# Shaping a nanobody against a bacterial ABM domain

The target is a bacterial ABM domain-containing protein: MIERHVTFNVIPGKEKDFETLFKEEYSIAMSRQPGFGSVTLLKEHEKEAVYQMVIRFQSLETAAAWRDPADQKALSPKIKALYKESTVQVYEVITQKIAS

The starting nanobody, numbered sequentially rather than by an antibody scheme: QVQLVESGGGSVQAGGSLRLSCAASGSTSRIKVLGWFRQAPGKEREGVAALDTVTNRPYYADSVKGRFTVSLDNAKNTVYLQMNSLKPEDTALYYCAALTLNLGGYFFEDNYDYWGQGTQVTVSA

A model of the two together, with the target as the first chain:
Amino acid sequence: MIERHVTFNVIPGKEKDFETLFKEEYSIAMSRQPGFGSVTLLKEHEKEAVYQMVIRFQSLETAAAWRDPADQKALSPKIKALYKESTVQVYEVITQKIAS
Amino acid sequence: QVQLVESGGGSVQAGGSLRLSCAASGSTSRIKVLGWFRQAPGKEREGVAALDTVTNRPYYADSVKGRFTVSLDNAKNTVYLQMNSLKPEDTALYYCAALTLNLGGYFFEDNYDYWGQGTQVTVSA
Repeated sequence: MIERHVTFNVIPGKEKDFETLFKEEYSIAMSRQPGFGSVTLLKEHEKEAVYQMVIRFQSLETAAAWRDPADQKALSPKIKALYKESTVQVYEVITQKIAS
Repeated sequence: QVQLVESGGGSVQAGGSLRLSCAASGSTSRIKVLGWFRQAPGKEREGVAALDTVTNRPYYADSVKGRFTVSLDNAKNTVYLQMNSLKPEDTALYYCAALTLNLGGYFFEDNYDYWGQGTQVTVSA
């Protein structure tokens, strides 16, 4: 299980647009990908316009093999218009405990 | 801004080898994936190979798997495509591309933000 953390510095004033795009379009499109586990959008508690998209995939290959060009073609320009910079870190999930 | 300059193209007979280079300059820390694409005459541009710069993991199209190898020299900001056992169907204009938002889809050209001018590879029977 792989977890990808993508940090976005969102353009000031576009925070609501970014959150809406994620909720209404991007997360839905990603959930259709083979090997998709989960996605969460986080907002930095103490920084303006800093977000992190936390994405779980079964493997690195499933992320690389995202093959539906219609979703990518529609969404990639929209996301790119809303942030200044992004960084990415990739983790192997070693353990997780969830409240029951 | 990122600039990409390809080199190493040329003519070779079938079964031969060529090594393409793509030198990246400018804001190279923004590059998350480096891709190689090709366009044969009369065909759509297609992905050939990609390198995830965070994991250093290569990906290949099925048509070139086992024959082509992508690699990165971080010190020179240069990605290479080693092409072995070349076939006439590998004849194409080869492009280097850089992707700055890594959400997946490494062979989808619309995800790539910066493109080189292309270098020609011609493989004779």

All structures and effects on binding described here are predicted by computer, and none has been measured.

## The three binding loops

What happens when the binder's Thr100, in CDR3, changes to Asn?

Result: The mutant scores about level with the starting design, which remains the parent, the best design so far and the base for the next step. Neither version can be placed on the target with confidence, so there are no contacts to compare for this exchange of small polar side chains.

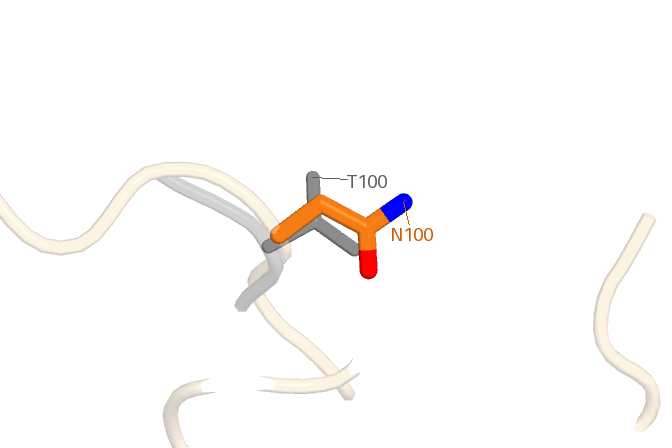
Thr100 to Asn, with no target residue near enough to draw; close-ups show the old side chain in gray, the new one in orange and any target residues in blue. Dashes in these pictures mark polar contacts in a single prediction; some don't hold up in repeat predictions, and the text doesn't count them.

How does a larger aromatic ring fare in CDR3, with Tyr106 to Trp?

Result: It scores below the parent. Tryptophan adds bulk and gives up tyrosine's hydroxyl, but with no reliable pose before or after, we cannot tell whether either difference is responsible.

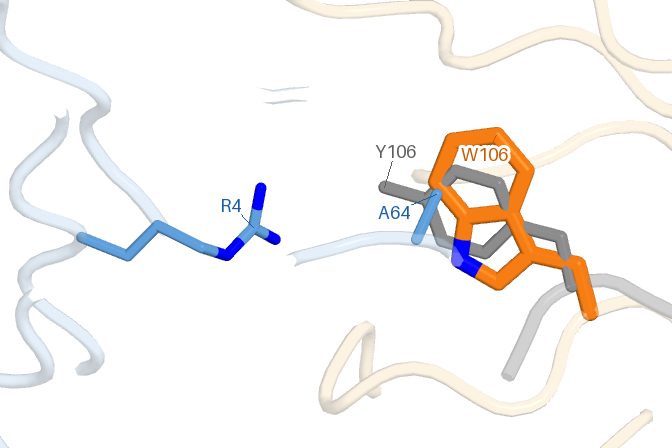
Tyr106 to Trp, with the target's Arg4 and Ala64.

What about two hydrophobic replacements together, Arg30 to Phe in CDR1 and Tyr59 to Leu in CDR2?

Result: The pair scores below the parent. The binder loses a positive charge in one loop and an aromatic ring in another, and its position on the target stays uncertain. The drop could come from either mutation or both.

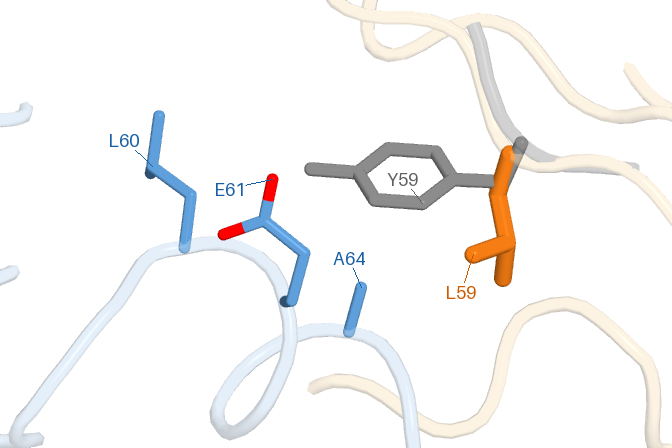
Tyr59 to Leu, with the target's Leu60, Glu61 and Ala64.

What does Gly104 to Arg do in the middle of CDR3?

Result: This step lands below the parent, and again neither design docks convincingly. Glycine permits backbone turns that other residues resist, so a long, charged replacement may restrict the loop's shape.

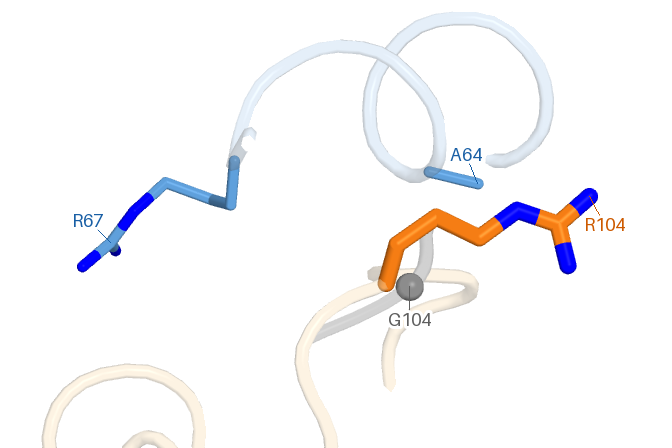
Gly104 to Arg, with the old binder laid onto the new pose beside the target's Ala64 and Arg67.

One position earlier in the loop, how does Leu103 to Gln compare?

Result: Glutamine scores below leucine. It puts a polar amide where there was a greasy side chain, possibly removing a surface suited to burial, though there is no dependable pose to check that against.

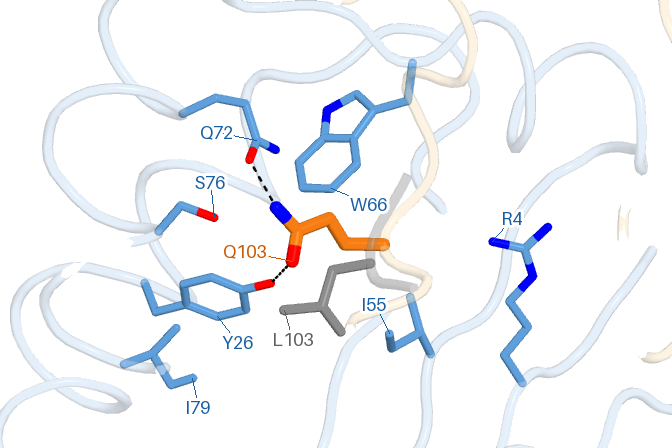
Leu103 to Gln, with target residues including Tyr26, Ile55, Trp66 and Ile79.

Back in CDR1, what follows from Lys32 to Asn?

Result: The design scores above the parent and takes its place. The complex now has a credible pose, in which the binder's Asn32 only grazes the target's Val88. So light a contact hardly explains the gain, and the benefit may lie in removing lysine's length or positive charge.

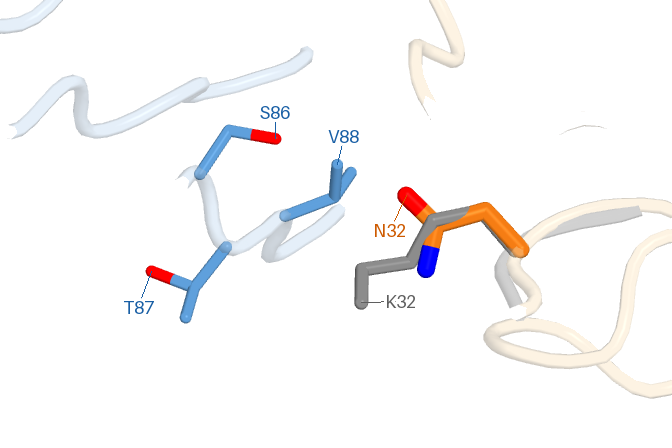
Lys32 to Asn, with the target's Ser86, Thr87 and Val88.

With Asn32 carried forward, what if two binder tyrosines become amides, Tyr59 to Asn and Tyr106 to Gln?

Result: Together they score below the parent. Both tyrosines rest against Ala64 of the target in the parent, and without them the binder no longer has a well-defined position. Broad rings probably cover alanine's small nonpolar surface better than amides can, although this step does not separate the two positions.

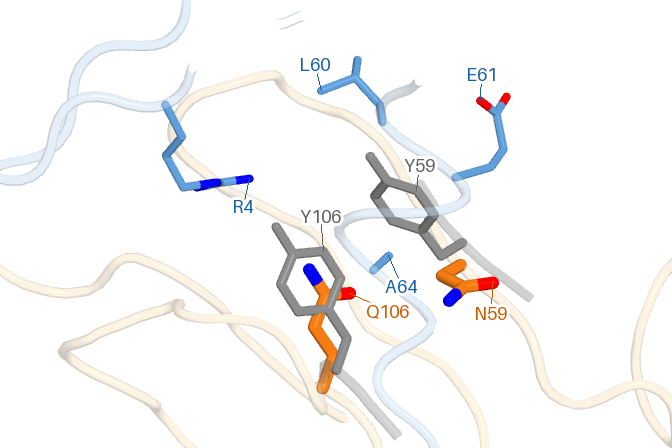
Tyr59 to Asn and Tyr106 to Gln, with the target's Arg4, Leu60, Glu61 and Ala64.

## Along CDR3

What comes of changing both ends of CDR3, with Leu99 to Asp and Tyr112 to Ala?

Result: The design scores roughly even with the parent, and neither mutation is kept. Neither original residue has a lasting contact with the target, nor does Ala112, but the new Asp99 forms a salt bridge with the target's Lys80.

Other contacts shift too. The binder's Asp52 pairs with the target's Arg4, and its Arg30 and Leu101 meet the target's Glu85 and Ser76, respectively. Meanwhile, binder residues Gly105 and Tyr106 let go of the target's Ala64, and binder Asp110 leaves target Lys73. The gains and losses may simply cancel.

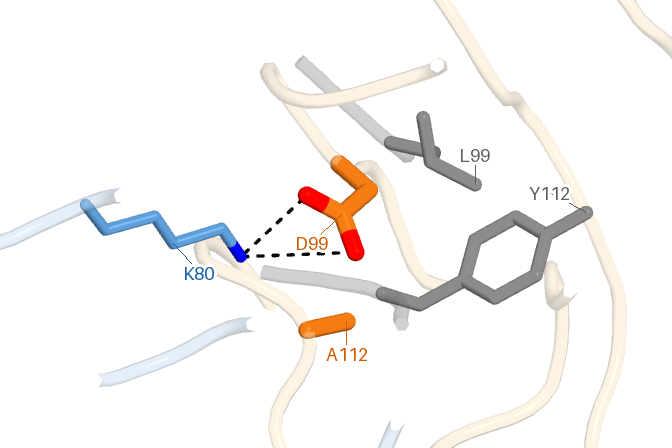
Leu99 to Asp and Tyr112 to Ala, with the target's Lys80.

How does the binder respond to Phe107 to Thr, which trades a ring for a small polar group?

Result: The mutant scores below the parent. Phe107 has no persistent contact with the target, yet replacing it leaves the pose uncertain. One plausible reading is that the ring supports CDR3 from within the nanobody, holding its neighbors where they can reach the target.

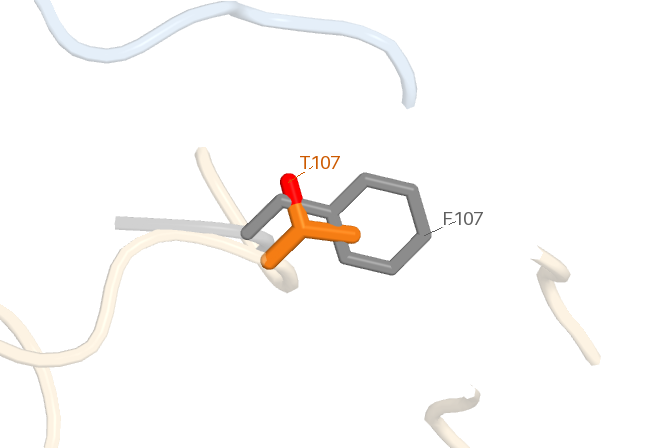
Phe107 to Thr, with no target residue close enough to be shown.

What does a negative charge do further along the loop, with Asn111 to Asp?

Result: The two designs score about the same, so the parent stays. The binder's Asn111 lies against the target's Gln72 and hydrogen bonds to it, while its backbone bonds to the target's Lys80. Asp111 keeps all of this and adds a hydrogen bond to the target's Ser76.

Elsewhere, binder Arg57 gains a salt bridge with target Glu61. However, binder Leu101 comes away from the target's Ile79 and Lys80, and the backbone bond between binder Gly105 and target Ala64 disappears, which may offset the new polar contacts.

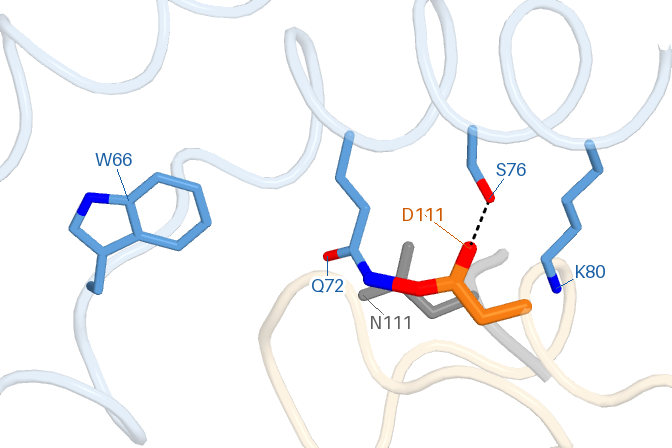
Asn111 to Asp, with the target's Trp66, Gln72, Ser76 and Lys80.

## CDR2 and the start of CDR3

What if CDR2 gives up a ring and CDR3 gains one, through Tyr59 to Ser and Thr100 to Tyr?

Result: This combination scores below the parent. Beforehand, the binder's Tyr59 sits against the target's Ala64 and its Thr100 just brushes the target's Ser86; afterward, no trustworthy pose remains. Serine may be too small to stand in for the ring, or tyrosine too large for position 100. Each replacement of Tyr59 so far accompanies a drop, but always alongside another mutation.

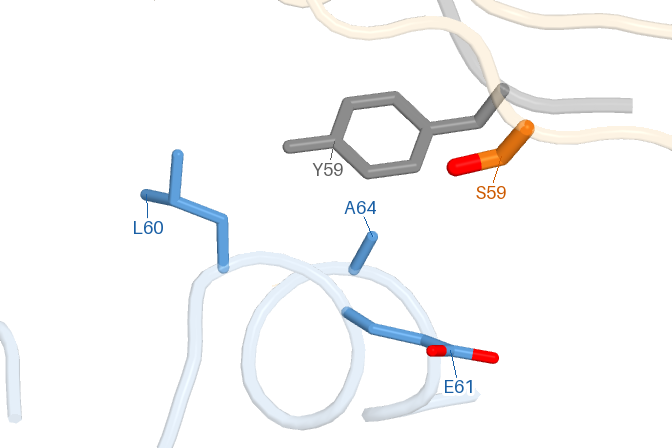
Tyr59 to Ser, with the target's Leu60, Glu61 and Ala64.

In the same two loops, how do Arg57 to Tyr and Thr100 to Asn fare together?

Result: They score above the parent, and both are carried forward. The binder's Arg57 leans on the target's Leu60, whereas the Tyr57 ring spreads across both Leu60 and Glu61. In place of threonine's faint touch, Asn100 hydrogen bonds to the target's Tyr83 and to the backbone of its Ser86. An amide can both donate and accept hydrogen bonds, which suits the polar groups along a strand.

The binder's Asn32 now also bonds to that Ser86 backbone, its Asp52 pairs with target Arg4, and its Thr55 meets target Leu60. Binder Phe108 loses the target's Trp66 and Pro69, and binder Asp110 loses target Lys73. Thr100 to Asn alone makes little difference in the starting design, but that is a different background, so neither mutation can claim this gain.

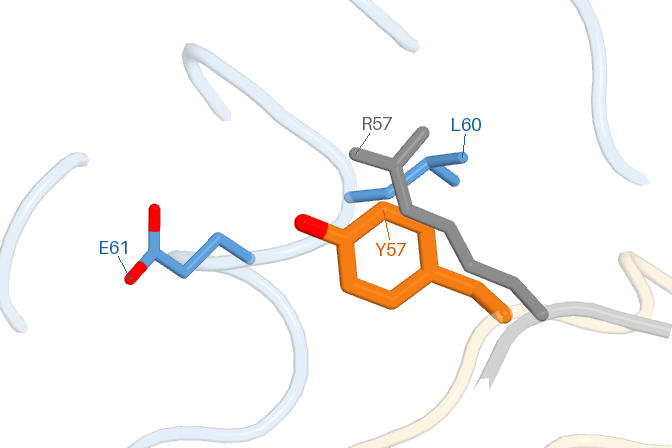
Arg57 to Tyr, with the target's Leu60 and Glu61.

Two residues along from the binder's Asn100, what is the effect of Asn102 to Thr?

Result: Threonine scores below the parent's asparagine. The Asn102 side chain hydrogen bonds to the target's Arg4, while Thr102 reaches Arg4 through its backbone and rests against the target's Val88.

Nearby, binder Asn100 gains a bond from its backbone to target Ser86 but loses the one to target Tyr83. Binder Asn32 releases the Ser86 backbone, and binder Leu101 slips off target Phe8. Threonine branches close to the main chain and may nudge this whole stretch out of position.

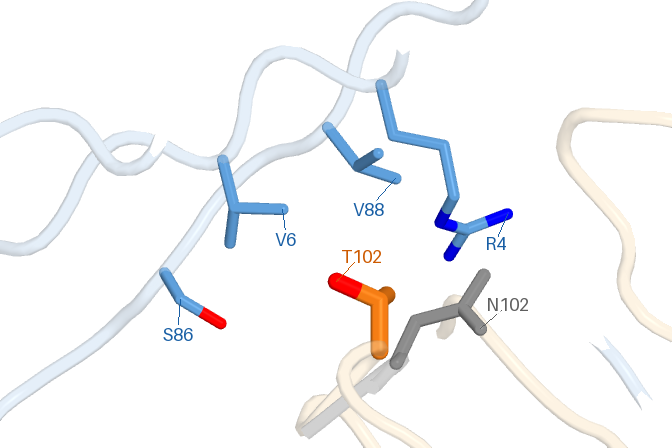
Asn102 to Thr, with the target's Arg4, Val6, Ser86 and Val88.

## The flanks of CDR3

How does Asn111 to Asp fare in the current parent?

Result: It scores far above the parent and is kept. Here Asn111 already hydrogen bonds to the target's Gln72 and Ser76, with a backbone bond to its Lys80. Asp111 retains those bonds, though it no longer packs against Gln72.

Around it, binder Gly105 gains a backbone bond to target Gln72, binder Asn100 adds a bond to the side chain of target Ser86, and binder Asn32 settles against target Val88. The binder's Asp52 and Asn102 both lose their links to the target's Arg4.

A carboxylate may accept hydrogen bonds more strongly than an amide, and its charge should suit a helix bearing the target's Lys73 and Lys80. Yet the same mutation is neutral in the earlier parent, so that chemistry is not enough. Perhaps Tyr57, Asn100 or both steady the loops so that aspartate fits without dislodging the binder's Leu101.

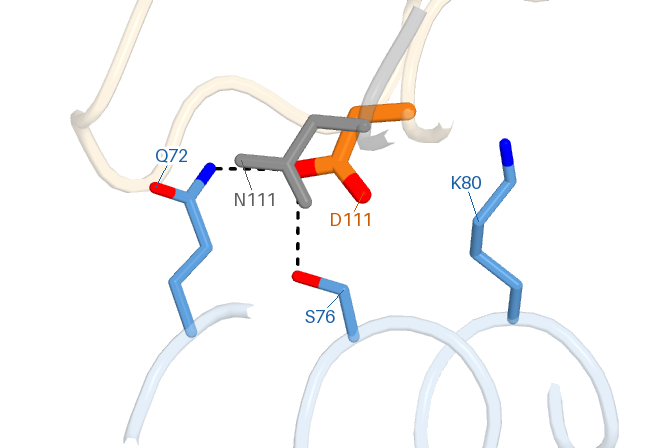
Asn111 to Asp, with the target's Gln72, Ser76 and Lys80.

With Asp111 in the binder, what does Phe107 to Thr do?

Result: The design scores far below the parent. Neither side chain keeps in touch with the target, but binder Tyr59 loses its hydrogen bond to the backbone of target Leu60, and binder Leu101 loses target Ile79. Binder Tyr57 picks up target Ala64, and the binder's Asp52 and Asn102 regain target Arg4, evidently without making up the difference. A drop in two different parents strengthens the inference that Phe107 supports the loop's shape.

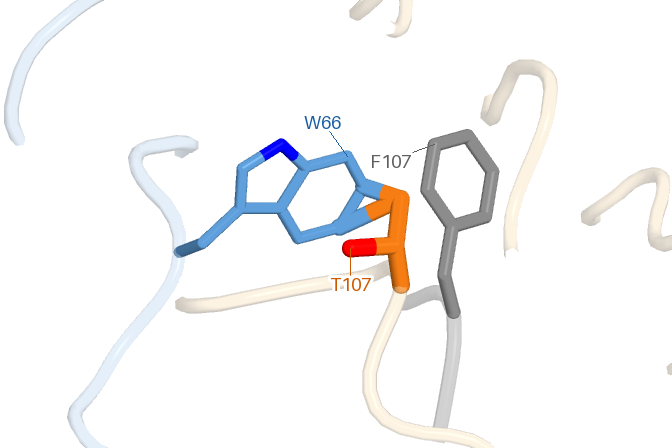
Phe107 to Thr, with the target's Trp66.

And how does the binder's Leu99 to Asp perform on its own?

Result: This mutation scores far below the parent and is discarded. Leu99 makes no sustained contact with the target, while Asp99 again forms a salt bridge with the target's Lys80, and binder Leu103 gains contact with target Ile79. Next door to the mutation, however, Asn100 loses its hydrogen bonds to the target's Tyr83 and Ser86.

The salt bridge seems to come at the expense of that network. This would fit the level outcome of Leu99 to Asp with Tyr112 to Ala, where the parent has no Asn100 bonds to lose, although the second mutation clouds the comparison.

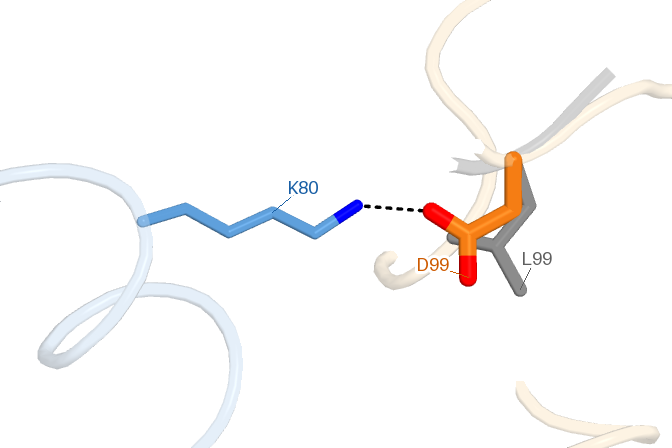
Leu99 to Asp, with the target's Lys80.

## The whole interface

The best design carries Lys32 to Asn, Arg57 to Tyr, Thr100 to Asn and Asn111 to Asp. It scores far above the starting nanobody, and its interface is predicted with moderate confidence.

Its sequence: QVQLVESGGGSVQAGGSLRLSCAASGSTSRINVLGWFRQAPGKEREGVAALDTVTNYPYYADSVKGRFTVSLDNAKNTVYLQMNSLKPEDTALYYCAALNLNLGGYFFEDDYDYWGQGTQVTVSA

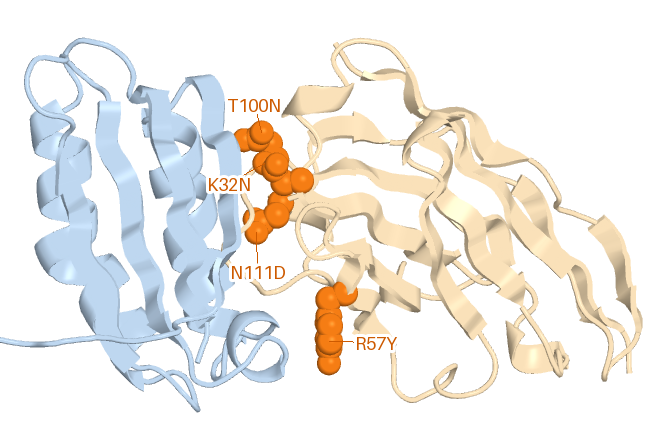
The final complex, with the target in pale blue, the binder in pale orange and the side chains that differ from the start as orange spheres.

The predictions favor a CDR3 with a hydrophobic center. The binder's Leu101 nestles among the target's Phe8, Ile79, Lys80 and Tyr83, and its Leu103 lies against the target's Val6, Tyr26 and Met53. Short polar side chains flank them: an amide at binder position 100 for the target's Tyr83 and Ser86, and, in this background, a carboxylate at 111 for the target's Gln72 and Ser76. Binder Asp113 pairs with target Lys80, and binder Phe108 covers target Gln72 and Lys73. The binder's Gly104 and Gly105 offer their backbones to target Gln72, with Gly105 also bonding to target Ala64.

Around the target's Leu60 and Ala64, the favored side chains are tyrosines at binder positions 57, 59 and 106, the last also bonding to target Arg4. The target strand from Glu85 to Val90 takes a salt bridge from the binder's Arg30 and packing from its compact Asn32, Val54 and Thr55.

The predictions argue against lysine at binder position 32, threonine at 102, glutamine at 103, arginine at 104 and tryptophan at 106. They also favor keeping the binder's Leu99 and Phe107, even though neither steadily touches the target. An extra salt bridge to the target's Arg4 or Lys80 looks like a poor trade when it costs the binder its Asn100 hydrogen bonds or its Leu101 packing.